# Minibinder trials against a nucleotidyltransferase family protein

Target, a nucleotidyltransferase family protein: MRERFLEIALANPVVATIVDRAPKLGLPEWYLTAGGLFQTVWNHIDGRDLGAGIKDYDLFYFDAGHLSYDAEDRVIRSAAELFADVDADVEVRNEARVHLWYEQHFGIPGVPFTSCRDAIDHFASTTCCFGITKSAGGTVDVYAPHGYDDLFDMIVRPNPVLAPREVYEAKAARWRREWPALTVEPWPETLT

Starting minibinder, 64 residues: SSEERSELRRELRREFVEFMRALRAAFERLKAESGGVTEEIEEEFDEFMDDLYDYFQGFMYQLR

The target site includes a helical stretch around Y69, D73 and I76, an acidic patch at D56, D58 and E91, and a largely aromatic surface from R97 to F106. The binder meets it with an arginine-rich helix 1 and a helix 2 bearing tyrosines and polar residues. All structures and outcomes here are computed, not measured.

## Helix 2 beside target S68 and H105

Trial 1 makes D50->S/G58->N. Binder D50 rests against target S68 and hydrogen-bonds to the backbone of Y69, while the backbone of binder G58 bonds to target H105. With this pair installed, the binder is predicted to be inferior. The variant has no reliable pose, so its contacts cannot be read, and this trial cannot separate the replacements.

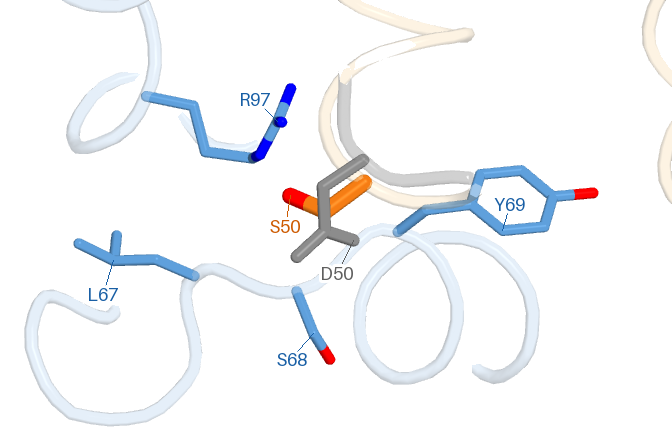
D50->S overlaid on the earlier pose near target L67, S68, Y69 and R97, with the old side chain gray, the new one orange and target residues blue. In every panel, a dashed line is a polar contact in that particular model; some don't hold up in repeat predictions, and the text doesn't count them.

Trial 2 makes D50->S alone, at the same contact with target S68 and Y69. Recognition of the target is expected to deteriorate. Again no dependable pose emerges. Serine may be too short to reach the backbone that aspartate holds. The starting design remains the incumbent.

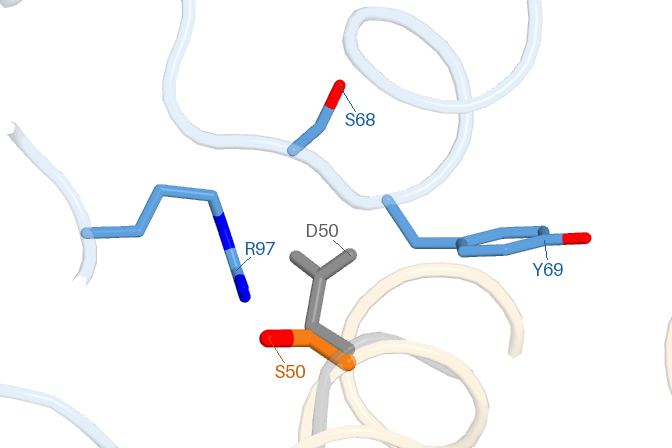
D50->S overlaid on the earlier pose, with target S68, Y69 and R97.

## The middle of helix 1 and the chain ends

Trial 3 makes V17->Y in helix 1, where valine only grazes target Y69 and D73. Introduced into this binder, it is a large improvement for predicted binding. The tyrosine lies against target Y69 and I76, and binder Y61 gains contact with target V167. The bigger side chain probably fills space that valine leaves empty. This variant becomes the incumbent.

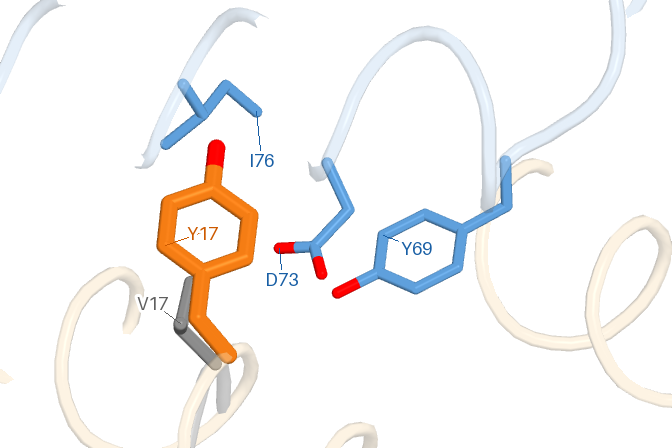
V17->Y with target Y69, D73 and I76.

Trial 4 makes S2->D/R64->K. Binder S2 brushes target K55. Binder R64 hydrogen-bonds through its backbone to target R174 and sits near the like charges of R93 and K171. The variant is modelled to bind more strongly than the incumbent. D2 forms a salt bridge with target R177, and K64 forms one with target D58 while keeping the backbone bond. Elsewhere, binder Y55 loses a hydrogen bond to target Q104, and binder R9 nears target R93. Better charge pairing at either end could be responsible, and both replacements are kept.

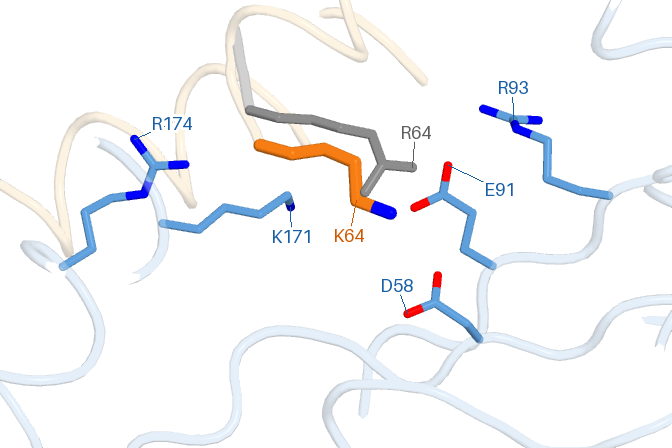
R64->K with target D58, E91, R93, K171 and R174.

## Polar contacts along both helices

Trial 5 makes Q57->L in helix 2, where glutamine hydrogen-bonds to target R97 and leans on W101. Once it is introduced, the binder is predicted to be neither tighter nor weaker. Leucine touches target R93 and W101, so nonpolar contact may offset the lost bond. Q57 stays.

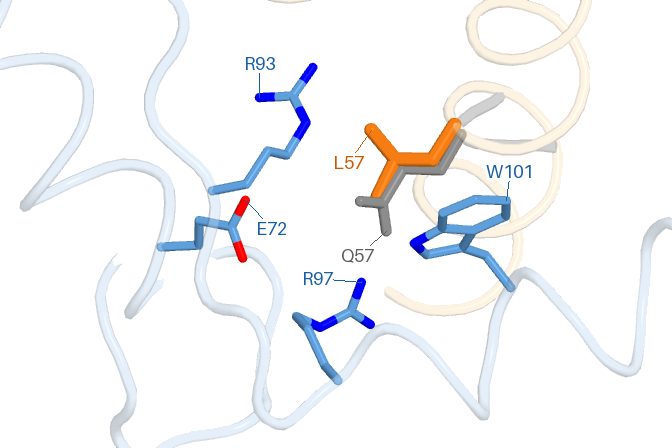
Q57->L with target E72, R93, R97 and W101.

Trial 6 makes R9->Y/R21->I in helix 1. Binder R9 forms salt bridges with target D56 and E91, close to R93. Binder R21 pairs with target D73 and lies against the similarly charged R77. Should the binder carry both, its predicted affinity falls sharply. Y9 only hydrogen-bonds to target E91, and I21 only touches target R77. Binder R24 trades its bridge to target D70 for a hydrogen bond to Y69, which binder Y17 no longer contacts. The lost salt bridges probably outweigh any relief from repulsion, though neither replacement can be singled out. Both are dropped.

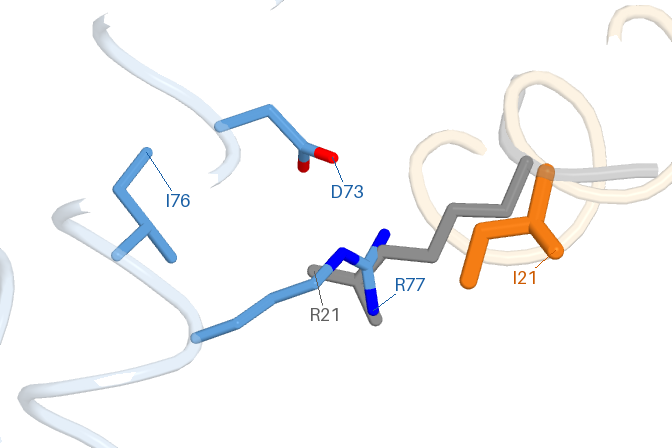
R21->I with target D73, I76 and R77.

Trial 7 makes D54->N in helix 2, where aspartate forms a salt bridge with target R97 and sits against L100 and W101. With asparagine installed, the binder is computed to be superior. N54 hydrogen-bonds to target R97 and keeps both nonpolar neighbours, and binder Y55 regains its bond to target Q104. A neutral amide is plausibly easier to bury here than a carboxylate. N54 joins the incumbent.

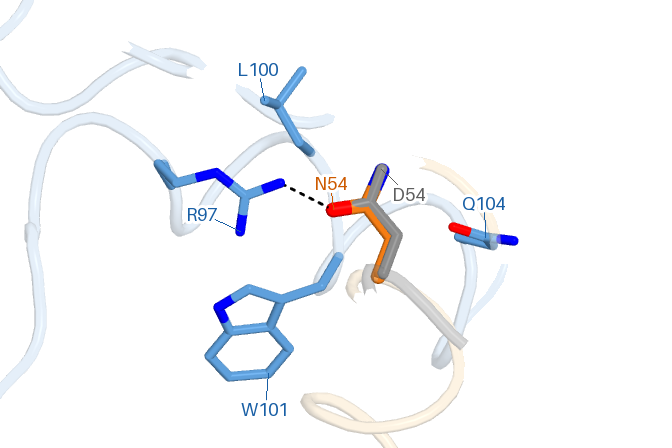
D54->N with target R97, L100, W101 and Q104.

## The rim of the interface

Trial 8 makes D51->L, at a helix 2 residue that skims target Q104. Predicted recognition continues essentially unaltered. Leucine makes equally faint contact, presumably too little for its chemistry to matter. D51 stays.

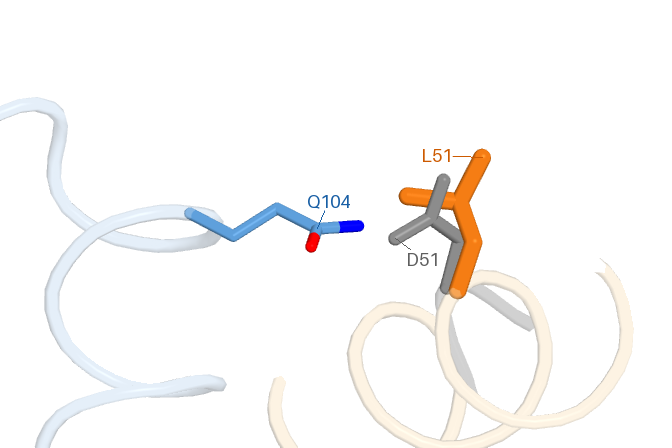
D51->L with target Q104.

Trial 9 makes E4->A early in helix 1, where glutamate has no lasting target contact. This is a neutral change for modelled binding. Alanine also stays clear of the target. Binder E3 loses a salt bridge to target K55, which suggests that this bridge contributes little. E4 stays.

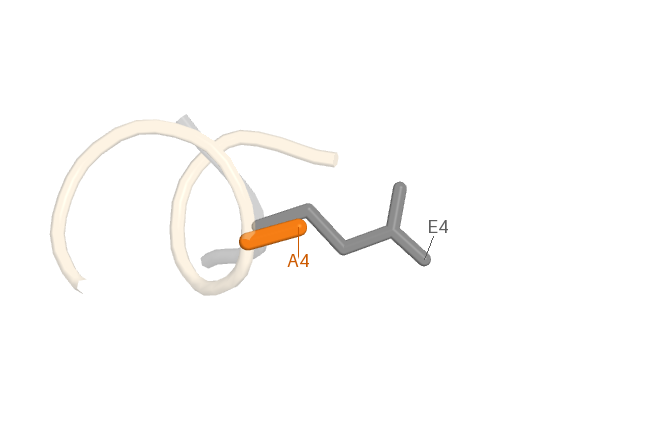
E4->A, with no target residue close enough to draw.

## Helix 1 across target Y69 to I76

Trial 10 makes Y17->L. In the incumbent, this tyrosine contacts target Y69 and I76 and hydrogen-bonds to R93. The variant is expected to show stronger binding than the incumbent. Leucine keeps only the contact with target I76. Binder Q57 gains a hydrogen bond to target E72, and binder K64 approaches target R93. Binder R13 moves away from that same positive charge but loses its bridge to target D89.

These mixed changes do not clearly explain the gain. Leucine may reach target I76 better than valine while fitting more easily than tyrosine. L17 is carried forward.

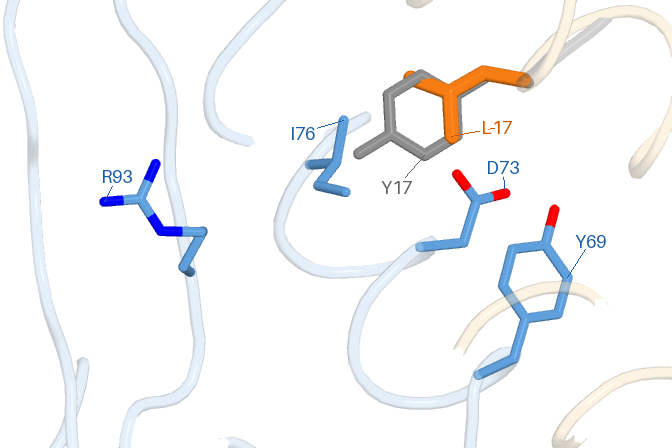
Y17->L with target Y69, D73, I76 and R93.

Trial 11 makes R24->N, at an arginine that forms a salt bridge with target D70. Once it is introduced, the modelled binder becomes neither tighter nor weaker. Asparagine hydrogen-bonds to the same aspartate, which apparently serves about as well. R24 stays.

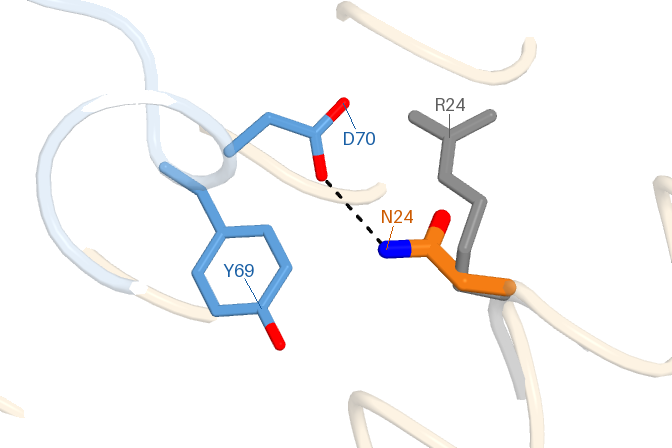
R24->N with target Y69 and D70.

## The acidic patch and the face of helix 2

Trial 12 makes E3->D/R9->M. Binder E3 hardly reaches target K55, while binder R9 bridges target D56 and E91 near R93. Should the binder carry this pair, its affinity is predicted to fall. D3 forms a salt bridge with target K55, but M9 finds no stable partner. Binder Q57 loses its bond to target E72, and binder K64 its bridge to target D58. Removing arginine from the acidic patch is the likelier cause, although it is not tested alone. Neither replacement is kept.

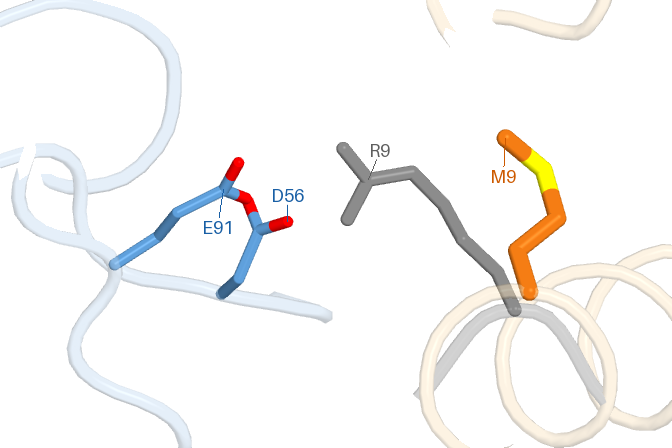
R9->M with target D56 and E91.

Trial 13 makes Y53->M in helix 2. The tyrosine nestles among target Y69, E72 and R97 and hydrogen-bonds to E72. With methionine installed, the binder is expected to prove inferior. M53 touches only target Y69. Binder D50 slips off target S68, and binder R24 swaps its bridge to target D70 for a hydrogen bond to Y69. The ring and hydroxyl probably seat this region in a way that a flexible chain cannot. Y53 stays.

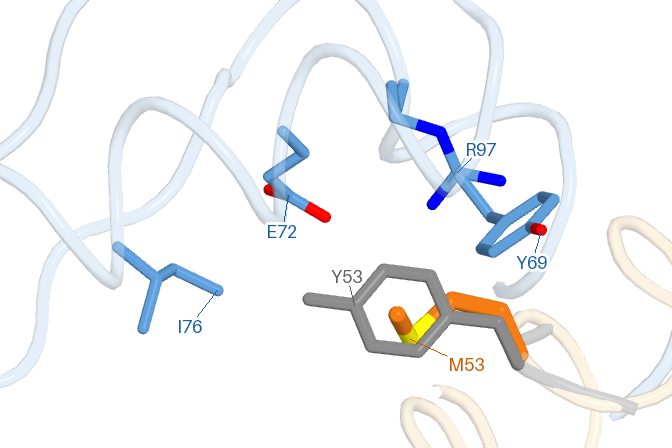
Y53->M with target Y69, E72, I76 and R97.

Trial 14 makes R21->Y/N54->L. Binder R21 bridges target D73 and lies along R77, while binder N54 bonds to target R97 beside L100 and W101. Should both be made, predicted recognition deteriorates greatly. Y21 still touches target R77, and L54 still touches target L100 and W101, but both polar links vanish. Binder D50 also loses contact with target S68, and binder Q57 its bond to target E72. Packing alone seems a poor substitute, though each replacement's share is unknown. The incumbent stands.

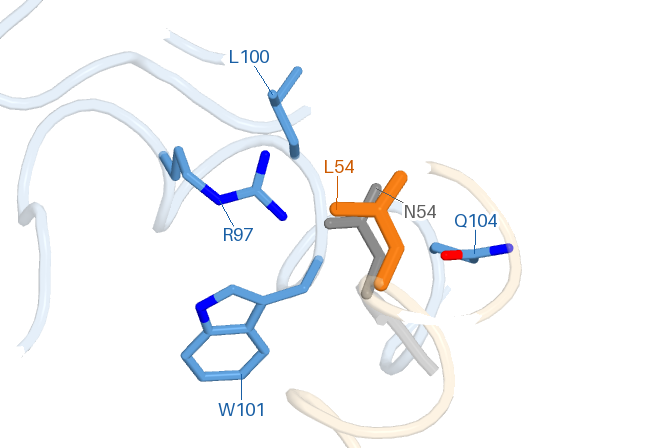
N54->L with target R97, L100, W101 and Q104.

## The start of helix 1

Trial 15 makes S6->A, where serine rests against target K55. The variant is predicted to bind on par with the incumbent. Alanine keeps the contact, so the hydroxyl appears dispensable. S6 stays.

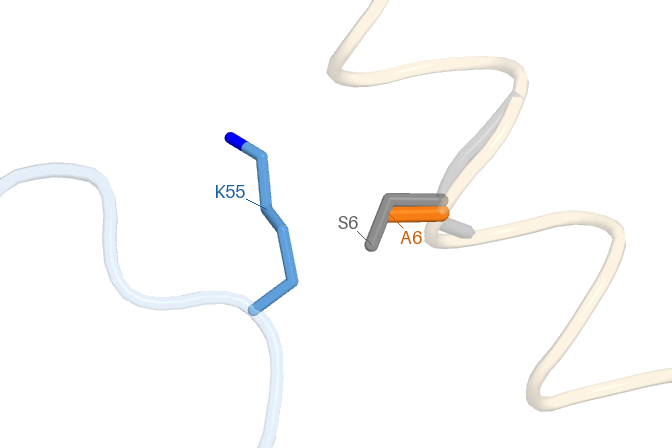
S6->A with target K55.

Trial 16 makes R5->Q, at an arginine lying against the like charge of target R174. Should the binder carry it, computed affinity holds steady. Glutamine has no persistent target contact, so lost packing and relieved repulsion may cancel. R5 stays.

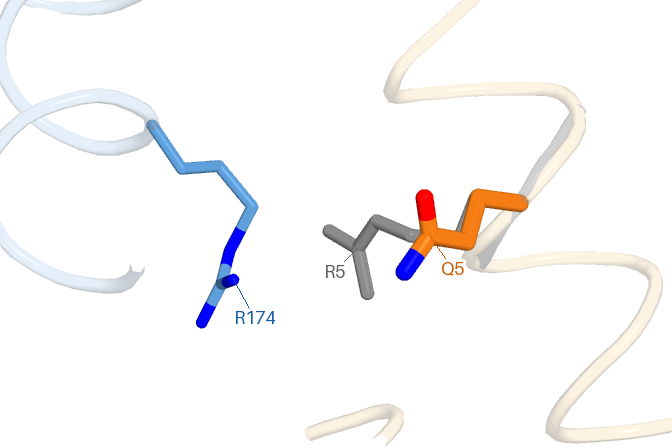
R5->Q with target R174.

## The whole interface

The best design comes from trial 10 and carries S2->D/V17->L/D54->N/R64->K. It is predicted to bind far better than the start, with a confidently modelled interface.

Final sequence: SDEERSELRRELRREFLEFMRALRAAFERLKAESGGVTEEIEEEFDEFMDDLYNYFQGFMYQLK

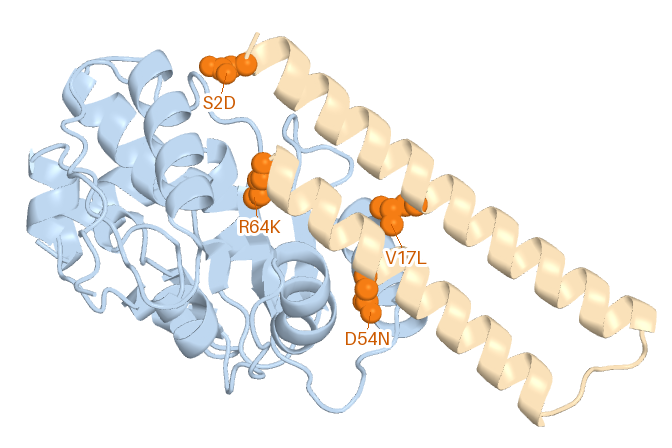
The whole final complex, with the target pale blue, the binder pale orange and side chains that differ from the start as orange spheres.

The predictions favor a hydrophobic side chain at binder position 17 that reaches target I76, with leucine ahead of tyrosine and tyrosine well ahead of valine. On helix 2 they favor aspartate at 50 against the backbone of target Y69, tyrosine at 53 bonded to target E72, and a neutral amide at 54 beside target R97, L100 and W101.

On the evidence of paired replacements only, they also favor complementary charges: binder R9 at target D56 and E91, binder R21 at target D73, binder D2 at target R177, and binder K64 at target D58. Binder positions 4, 5, 6, 24, 51 and 57 each tolerate the replacement tried. The predictions argue against shortening D50 to serine, exchanging Y53 for methionine, and giving up the polar links at binder positions 9, 21 and 54 for largely hydrophobic side chains.